Tuning a nanobody against a rhodanese domain-containing protein

The starting design is a 123-residue nanobody that rests all three CDR loops on a largely hydrophobic patch of its target, a rhodanese domain-containing protein from Streptosporangiales. Nothing here is measured; every structure and outcome is a prediction.

Target sequence: MTPGQARAVAEEFFNGVRPLTQALEVVVYGFKDGYVAWGREPGPEDPFTPPDIAGSGCIVIDGATGAIAIRPLLSPETVAAQWPG

Starting nanobody: QVQLVESGGGLVQAGGSLRLSCAASGSSFIVSGMGWYRQAPGKERELVAAIGFFGGTNYADSVKGRFTISRDNAKNTVYLQMNSLKPEDTAVYYCNFRVFESRGGYVVGKDYWGKGTPVTVSS

Numbering is sequential along each chain, with no antibody scheme. Target Phe13 is the hub, surrounded by binder Ile30 and Ser32 from CDR1, Phe53 and Phe54 from CDR2, and Phe100 from CDR3. Around that cluster, binder Asn58 hydrogen-bonds to the backbone of target Val17, and binder Arg98 forms a salt bridge with target Glu12. Each variant is made from the parent sequence, meaning the best design so far, and compared with it.

The first variant combines Ile30→Tyr and Phe54→Tyr. Ile30 lies against target Phe13 and Ile70, while Phe54 touches those two plus Phe14 and Gly57. The predicted effect is a looser hold on the target. The pose shifts, Tyr54 hydrogen-bonds to the target backbone at Gly39 and Gly57, and neither tyrosine retains Phe13. Binder Asn58 also loses its hydrogen bond, so the new polar contacts probably fail to repay what is given up.

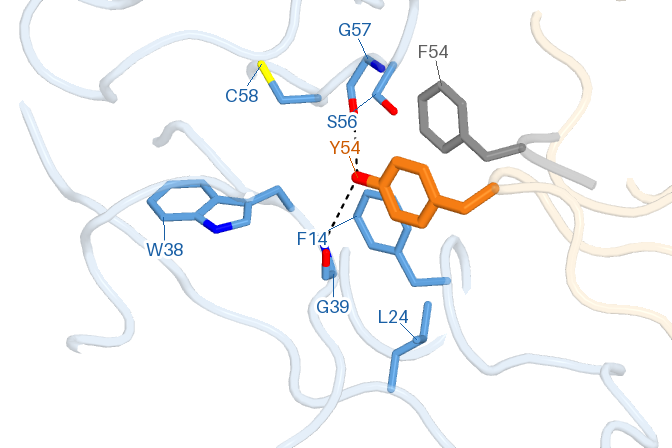
Phe54→Tyr near target Phe14, Leu24, Gly39 and Gly57, with the old side chain gray, the new one orange and target residues blue. Dashes in these pictures mark polar contacts in a single prediction; the discussion ignores those that don't recur across predictions.

Next come Ser32→Asn and Phe54→Arg, both replacing residues that touch target Phe13. What they do, basically, is sharply reduce predicted binding. The variant cannot be placed reliably on the target, so there are no contacts to interpret, though a charge would plausibly sit badly in this greasy patch.

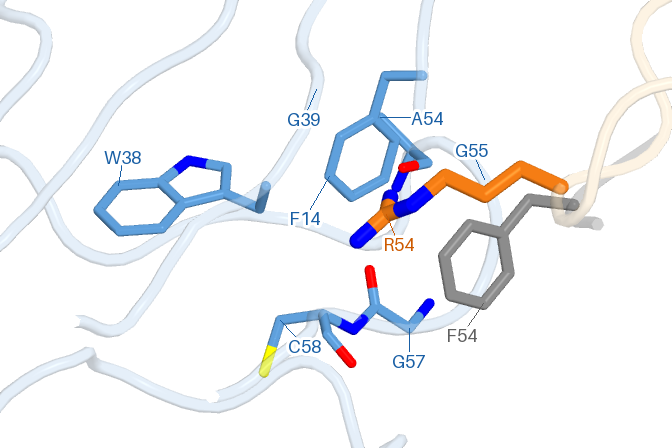
Phe54→Arg, with the variant laid onto the parent's pose, near target Phe14, Trp38 and Gly57.

Phe54→Glu swaps the same ring for an acid, and Val107→Ala trims a CDR3 residue lying on target Val9 and Gly66. This variant should bind less tightly than the parent sequence. Glu54 forms a salt bridge with target Arg18 and Ala107 makes a backbone hydrogen bond with target Gly66, but the ring's contacts and binder Asn58's hydrogen bond disappear. The salt bridge seems a poor substitute for that packing.

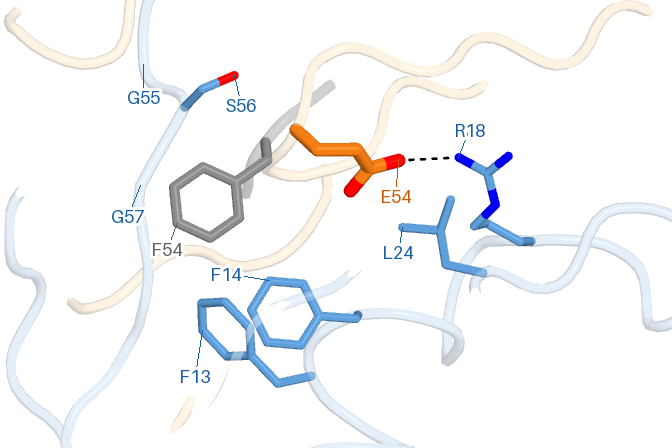
Phe54→Glu among target Phe13, Phe14, Arg18 and Leu24.

Gly56→Asn and Asn58→Asp both fall in CDR2. Gly56 only grazes target Val17 and Arg18, while Asn58 bonds to Val17 and rests on Pro19. The modelled hold is neither clearly tighter nor looser, and the parent sequence stays. In a shifted pose, Asp58 pairs with target Arg18 and hydrogen-bonds to Thr21, while binder Phe54 slips off target Phe13. Gains and losses appear to cancel.

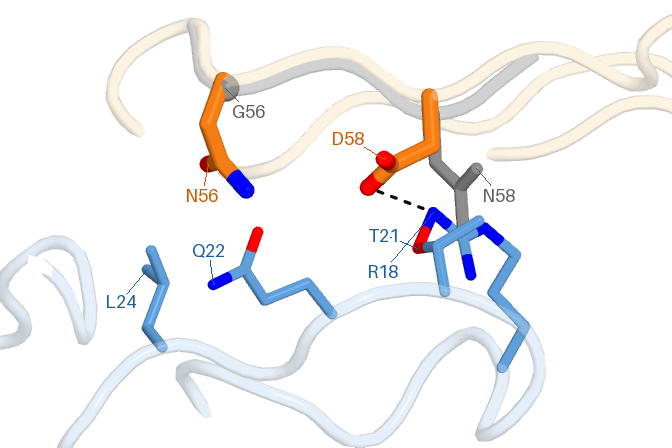
Asn58→Asp and Gly56→Asn near target Arg18, Thr21 and Leu24, with the old binder laid onto the new pose.

Phe54→Arg now comes with Ser102→Thr, replacing the ring on target Phe13 and Phe14 and a CDR3 serine on target Gly66. Together they cut computed binding steeply. Again no trustworthy pose emerges. Arg54 is the natural suspect in both cases, although it is never tested alone.

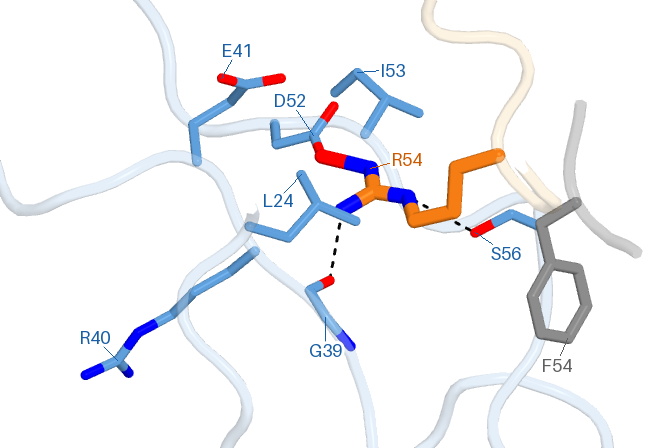
Phe54→Arg with target Leu24, Arg40, Glu41 and Asp52.

Thr57→Ser alters a CDR2 residue that just brushes target Pro19 and Gln22, and Arg98→Lys alters the partner of target Glu12. This variant should bind more tightly, and both mutations are carried forward. Ser57 stays peripheral, while Lys98 gives up the salt bridge and lies against target Gly16 and Val17, presumably using its aliphatic stem. Binder Phe54 also loses target Phe13, so the contacts do not readily explain the gain.

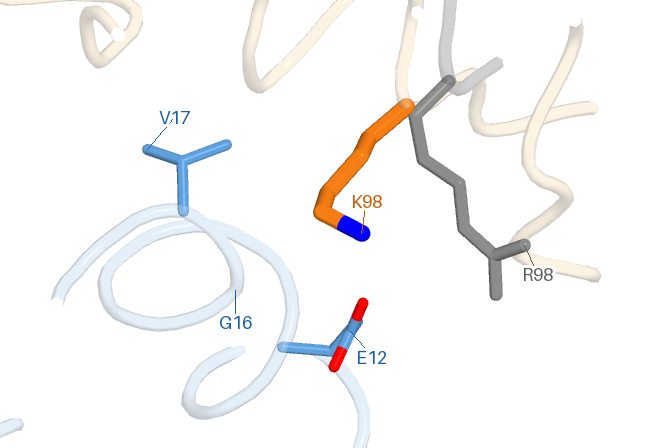
Arg98→Lys beside target Glu12, Gly16 and Val17.

In CDR3, Val107→Thr is paired with Gly109→Leu. Val107 now touches target Val9, Gly66 and Ile68, whereas Gly109 has no consistent partner. The predicted hold tightens, making this the new parent sequence. Threonine, shaped much like valine, keeps Val9 and Ile68 and adds a hydrogen bond to the Gly66 backbone. Leu109 reaches target Glu12, binder Gly105 gains a backbone hydrogen bond with target Ala64, and Phe54 regains target Phe13. A better-seated CDR3 is the likely reason, with either mutation possibly responsible.

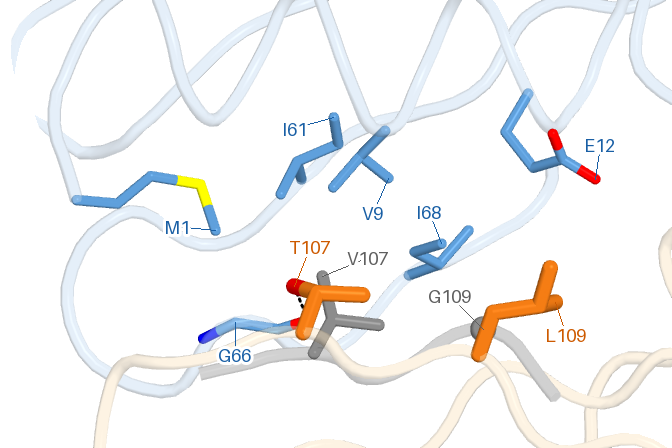
Val107→Thr and Gly109→Leu with target Val9, Glu12, Gly66 and Ile68.

Phe54→Ser and Ser57→Leu follow. The ring covers target Phe13, Phe14, Gly57 and Ile70, while Ser57 hardly reaches Pro19 and Gln22. The pair's net effect is to reduce predicted binding. Ser54 manages only a hydrogen bond from its backbone to target Arg18, and Leu57 remains at the fringe, so apparently nothing replaces the lost aromatic surface.

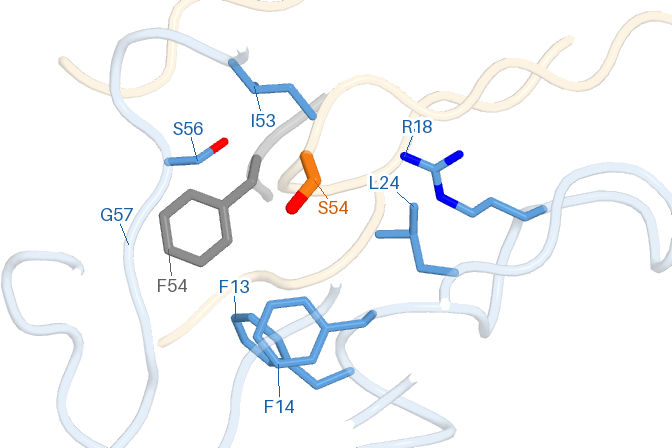
Phe54→Ser near target Phe13, Phe14 and Arg18.

Ser32→Arg and Phe100→Tyr change two neighbors of target Phe13, with Phe100 also touching Val9, Glu12 and Ile68. This variant should bind far less tightly than the parent sequence. Arg32 gains a salt bridge and a hydrogen bond with target Glu12, but Tyr100 loses Val9 and Glu12, and the bonds from binder Asn58 to target Val17 and binder Gly105 to target Ala64 vanish. The extra bulk may unseat the surrounding loops.

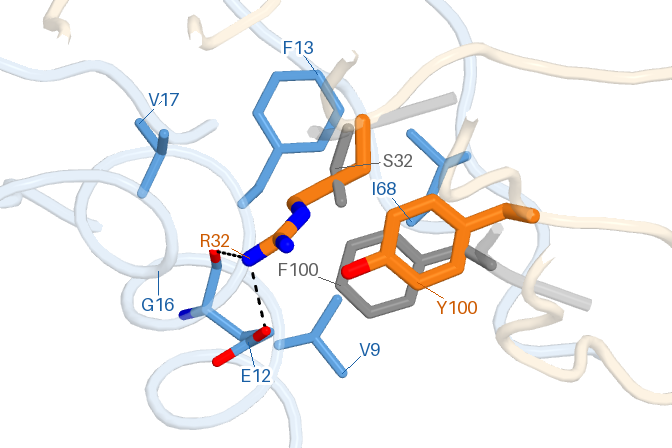
Phe100→Tyr and Ser32→Arg around target Val9, Glu12, Phe13 and Ile68.

Gly55→Val and Gly105→Thr give side chains to two binder glycines. The first skims target Arg18, and the second bonds backbone to backbone with target Ala64 and Thr65. The computed hold is much looser. Val55's backbone bonds to Arg18, but Thr105 loses both hydrogen bonds. That close approach may need glycine's small size or flexibility, though Val55 could share the blame.

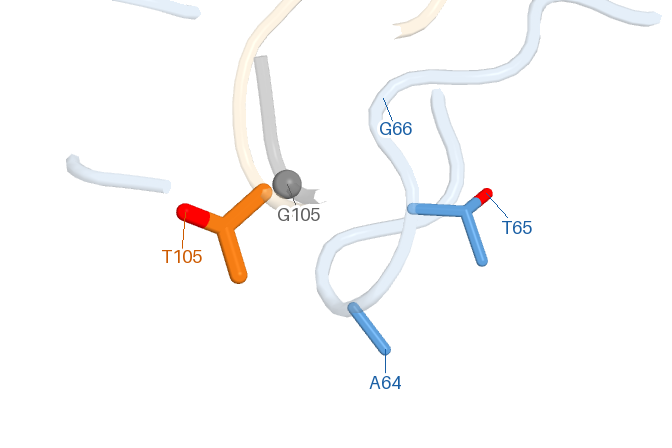
Gly105→Thr beside target Ala64, Thr65 and Gly66.

In CDR1, Ile30→Asp replaces a residue resting on target Ile70, and Gly33→Asn replaces one that scarcely meets target Val17. What these do is boost predicted binding, and both join the parent sequence. Asp30 has no lasting contact, but Asn33 lies against Val17 and hydrogen-bonds to the target backbone at Glu12 and Phe13. Binder Val31 also settles onto target Phe13 and Ile68, while Ser32 and Lys98 lose contacts. The short amide probably suits the exposed backbone near the end of the target's helix.

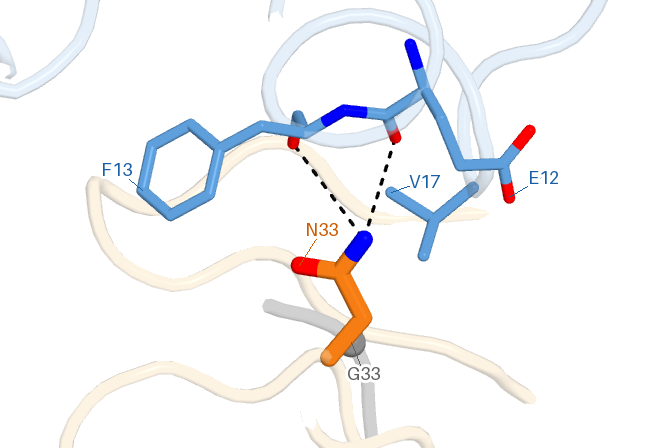
Gly33→Asn with target Glu12, Phe13 and Val17.

Ile51→Tyr and Gly52→Gln change two CDR2 residues in faint contact with target Val17. The variant is expected to bind less tightly. Tyr51 finds no regular partner and Gln52 reaches target Arg18, while binder Asn33 loses its bond to target Glu12 and its contact with Val17. Added bulk here may disturb Asn33.

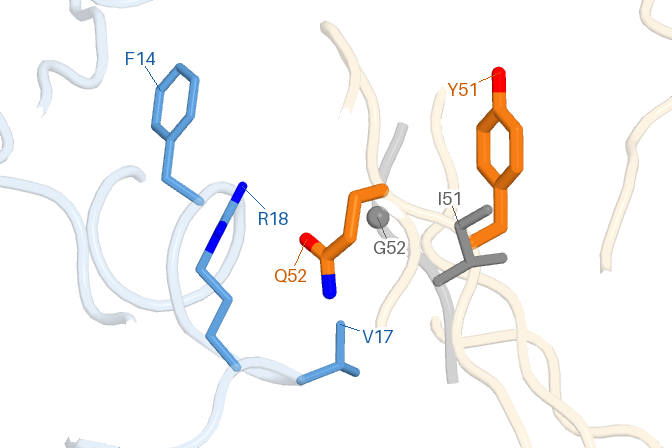
Gly52→Gln and Ile51→Tyr near target Phe14, Val17 and Arg18.

Phe54→Tyr returns alongside Ser102→Val. Phe54 now nestles among target Phe13, Phe14, Gly55, Gly57, Cys58 and Ile70, and Ser102 touches target Gly66 and Ala67. The modelled hold loosens greatly. Tyr54 bonds to the Cys58 backbone but loses target Gly55 and Ile70, and Val102 keeps only Ala67. Binder Asn33 and Gly105 each drop a hydrogen bond, suggesting that even small additions upset the fit elsewhere.

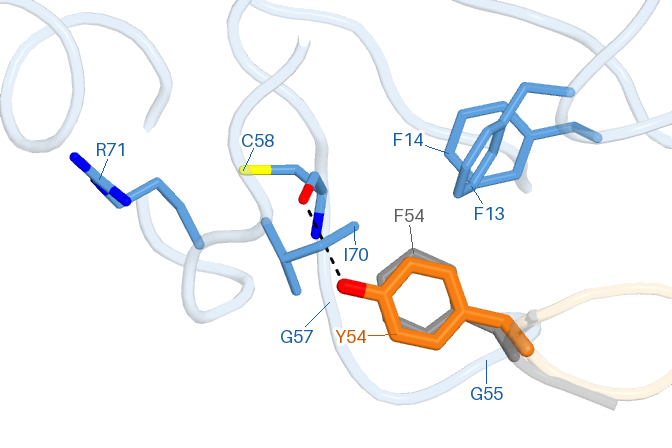
Phe54→Tyr among target Phe13, Phe14, Cys58 and Ile70.

Asn33→Ser and Phe54→Gln replace the amide bonded to target Glu12 and Phe13 and the ring lying against Phe13, Phe14 and Ile70. Basically, they slash predicted binding. Ser33 merely grazes target Val17, probably being too short for the old bonds. Gln54 keeps target Phe14 and bonds to Arg18 and Gly57, but most of the hydrophobic packing is gone.

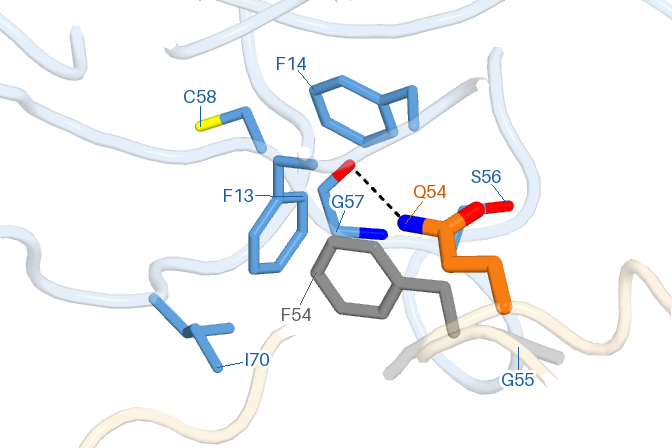
Phe54→Gln among target Phe13, Phe14, Gly57 and Ile70.

Asn58→Met and Ser102→Lys lengthen two small polar residues, one on target Val17 and Pro19, the other on target Gly66 and Ala67. This variant should bind much less tightly. Met58 touches Val17 without the hydrogen bond, and Lys102 retains only Ala67. Long side chains seem poorly suited to sitting so near the target's backbone.

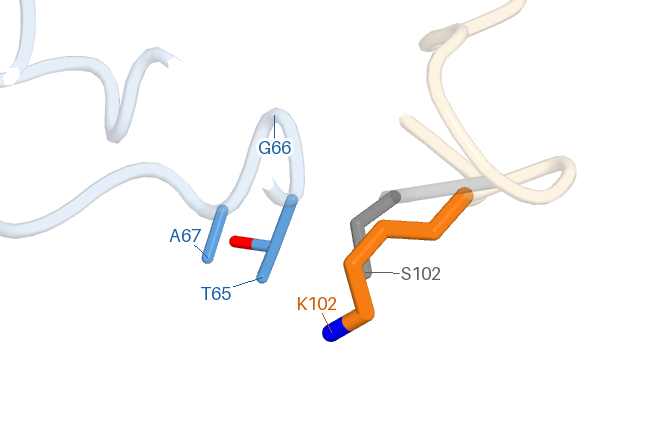
Ser102→Lys beside target Thr65, Gly66 and Ala67.

Val31→Ile comes with Asn58→Asp. Val31 touches target Phe13 and Ile68, and Asn58 engages target Val17 and Pro19. The predicted hold is about the same, so neither mutation is kept. Ile31 additionally reaches target Ile70, while Asp58 stays on Pro19 and bonds to Val17 backbone to backbone. Both appear to preserve the existing fit.

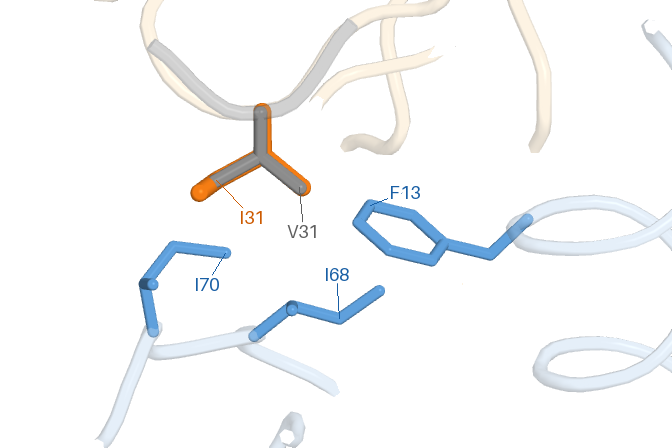
Val31→Ile with target Phe13, Ile68 and Ile70.

The best design overall carries Ile30→Asp, Gly33→Asn, Thr57→Ser, Arg98→Lys, Val107→Thr and Gly109→Leu. It is predicted to bind far better than the start, with a confidently modelled interface.

Final sequence: QVQLVESGGGLVQAGGSLRLSCAASGSSFDVSNMGWYRQAPGKERELVAAIGFFGGSNYADSVKGRFTISRDNAKNTVYLQMNSLKPEDTAVYYCNFKVFESRGGYTVLKDYWGKGTPVTVSS

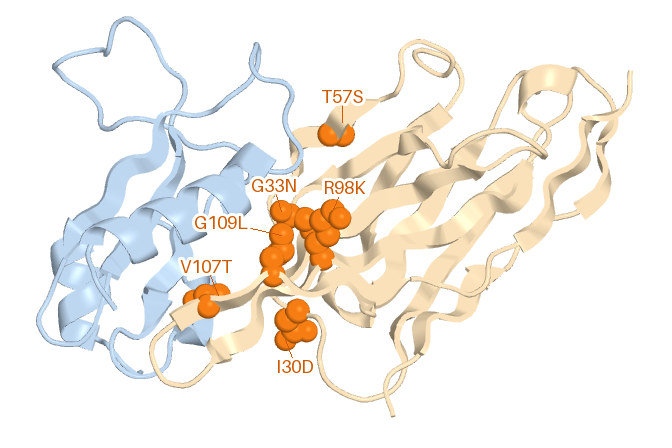
The final complex, with the target pale blue, the binder pale orange and side chains that differ from the start as orange spheres.

The predictions favor a hydrophobic center, with binder Val31, Phe53, Phe54 and Phe100 covering target Phe13, Phe14, Ile68 and Ile70. Around it they favor hydrogen bonds to the target's backbone, from asparagine at binder position 33, asparagine or aspartate at 58, glycine at 105 and threonine at 107. A small serine at 102 and a leucine at 109 complete the rim.

Since mutations always come in pairs here, individual preferences are inferences. Still, every variant replacing binder Phe54 is predicted to bind worse, whether with tyrosine, arginine, glutamate, serine or glutamine. The predictions also argue against added bulk at binder positions 32, 52, 102 and 105, and against gaining a salt bridge at the expense of central packing and backbone hydrogen bonds.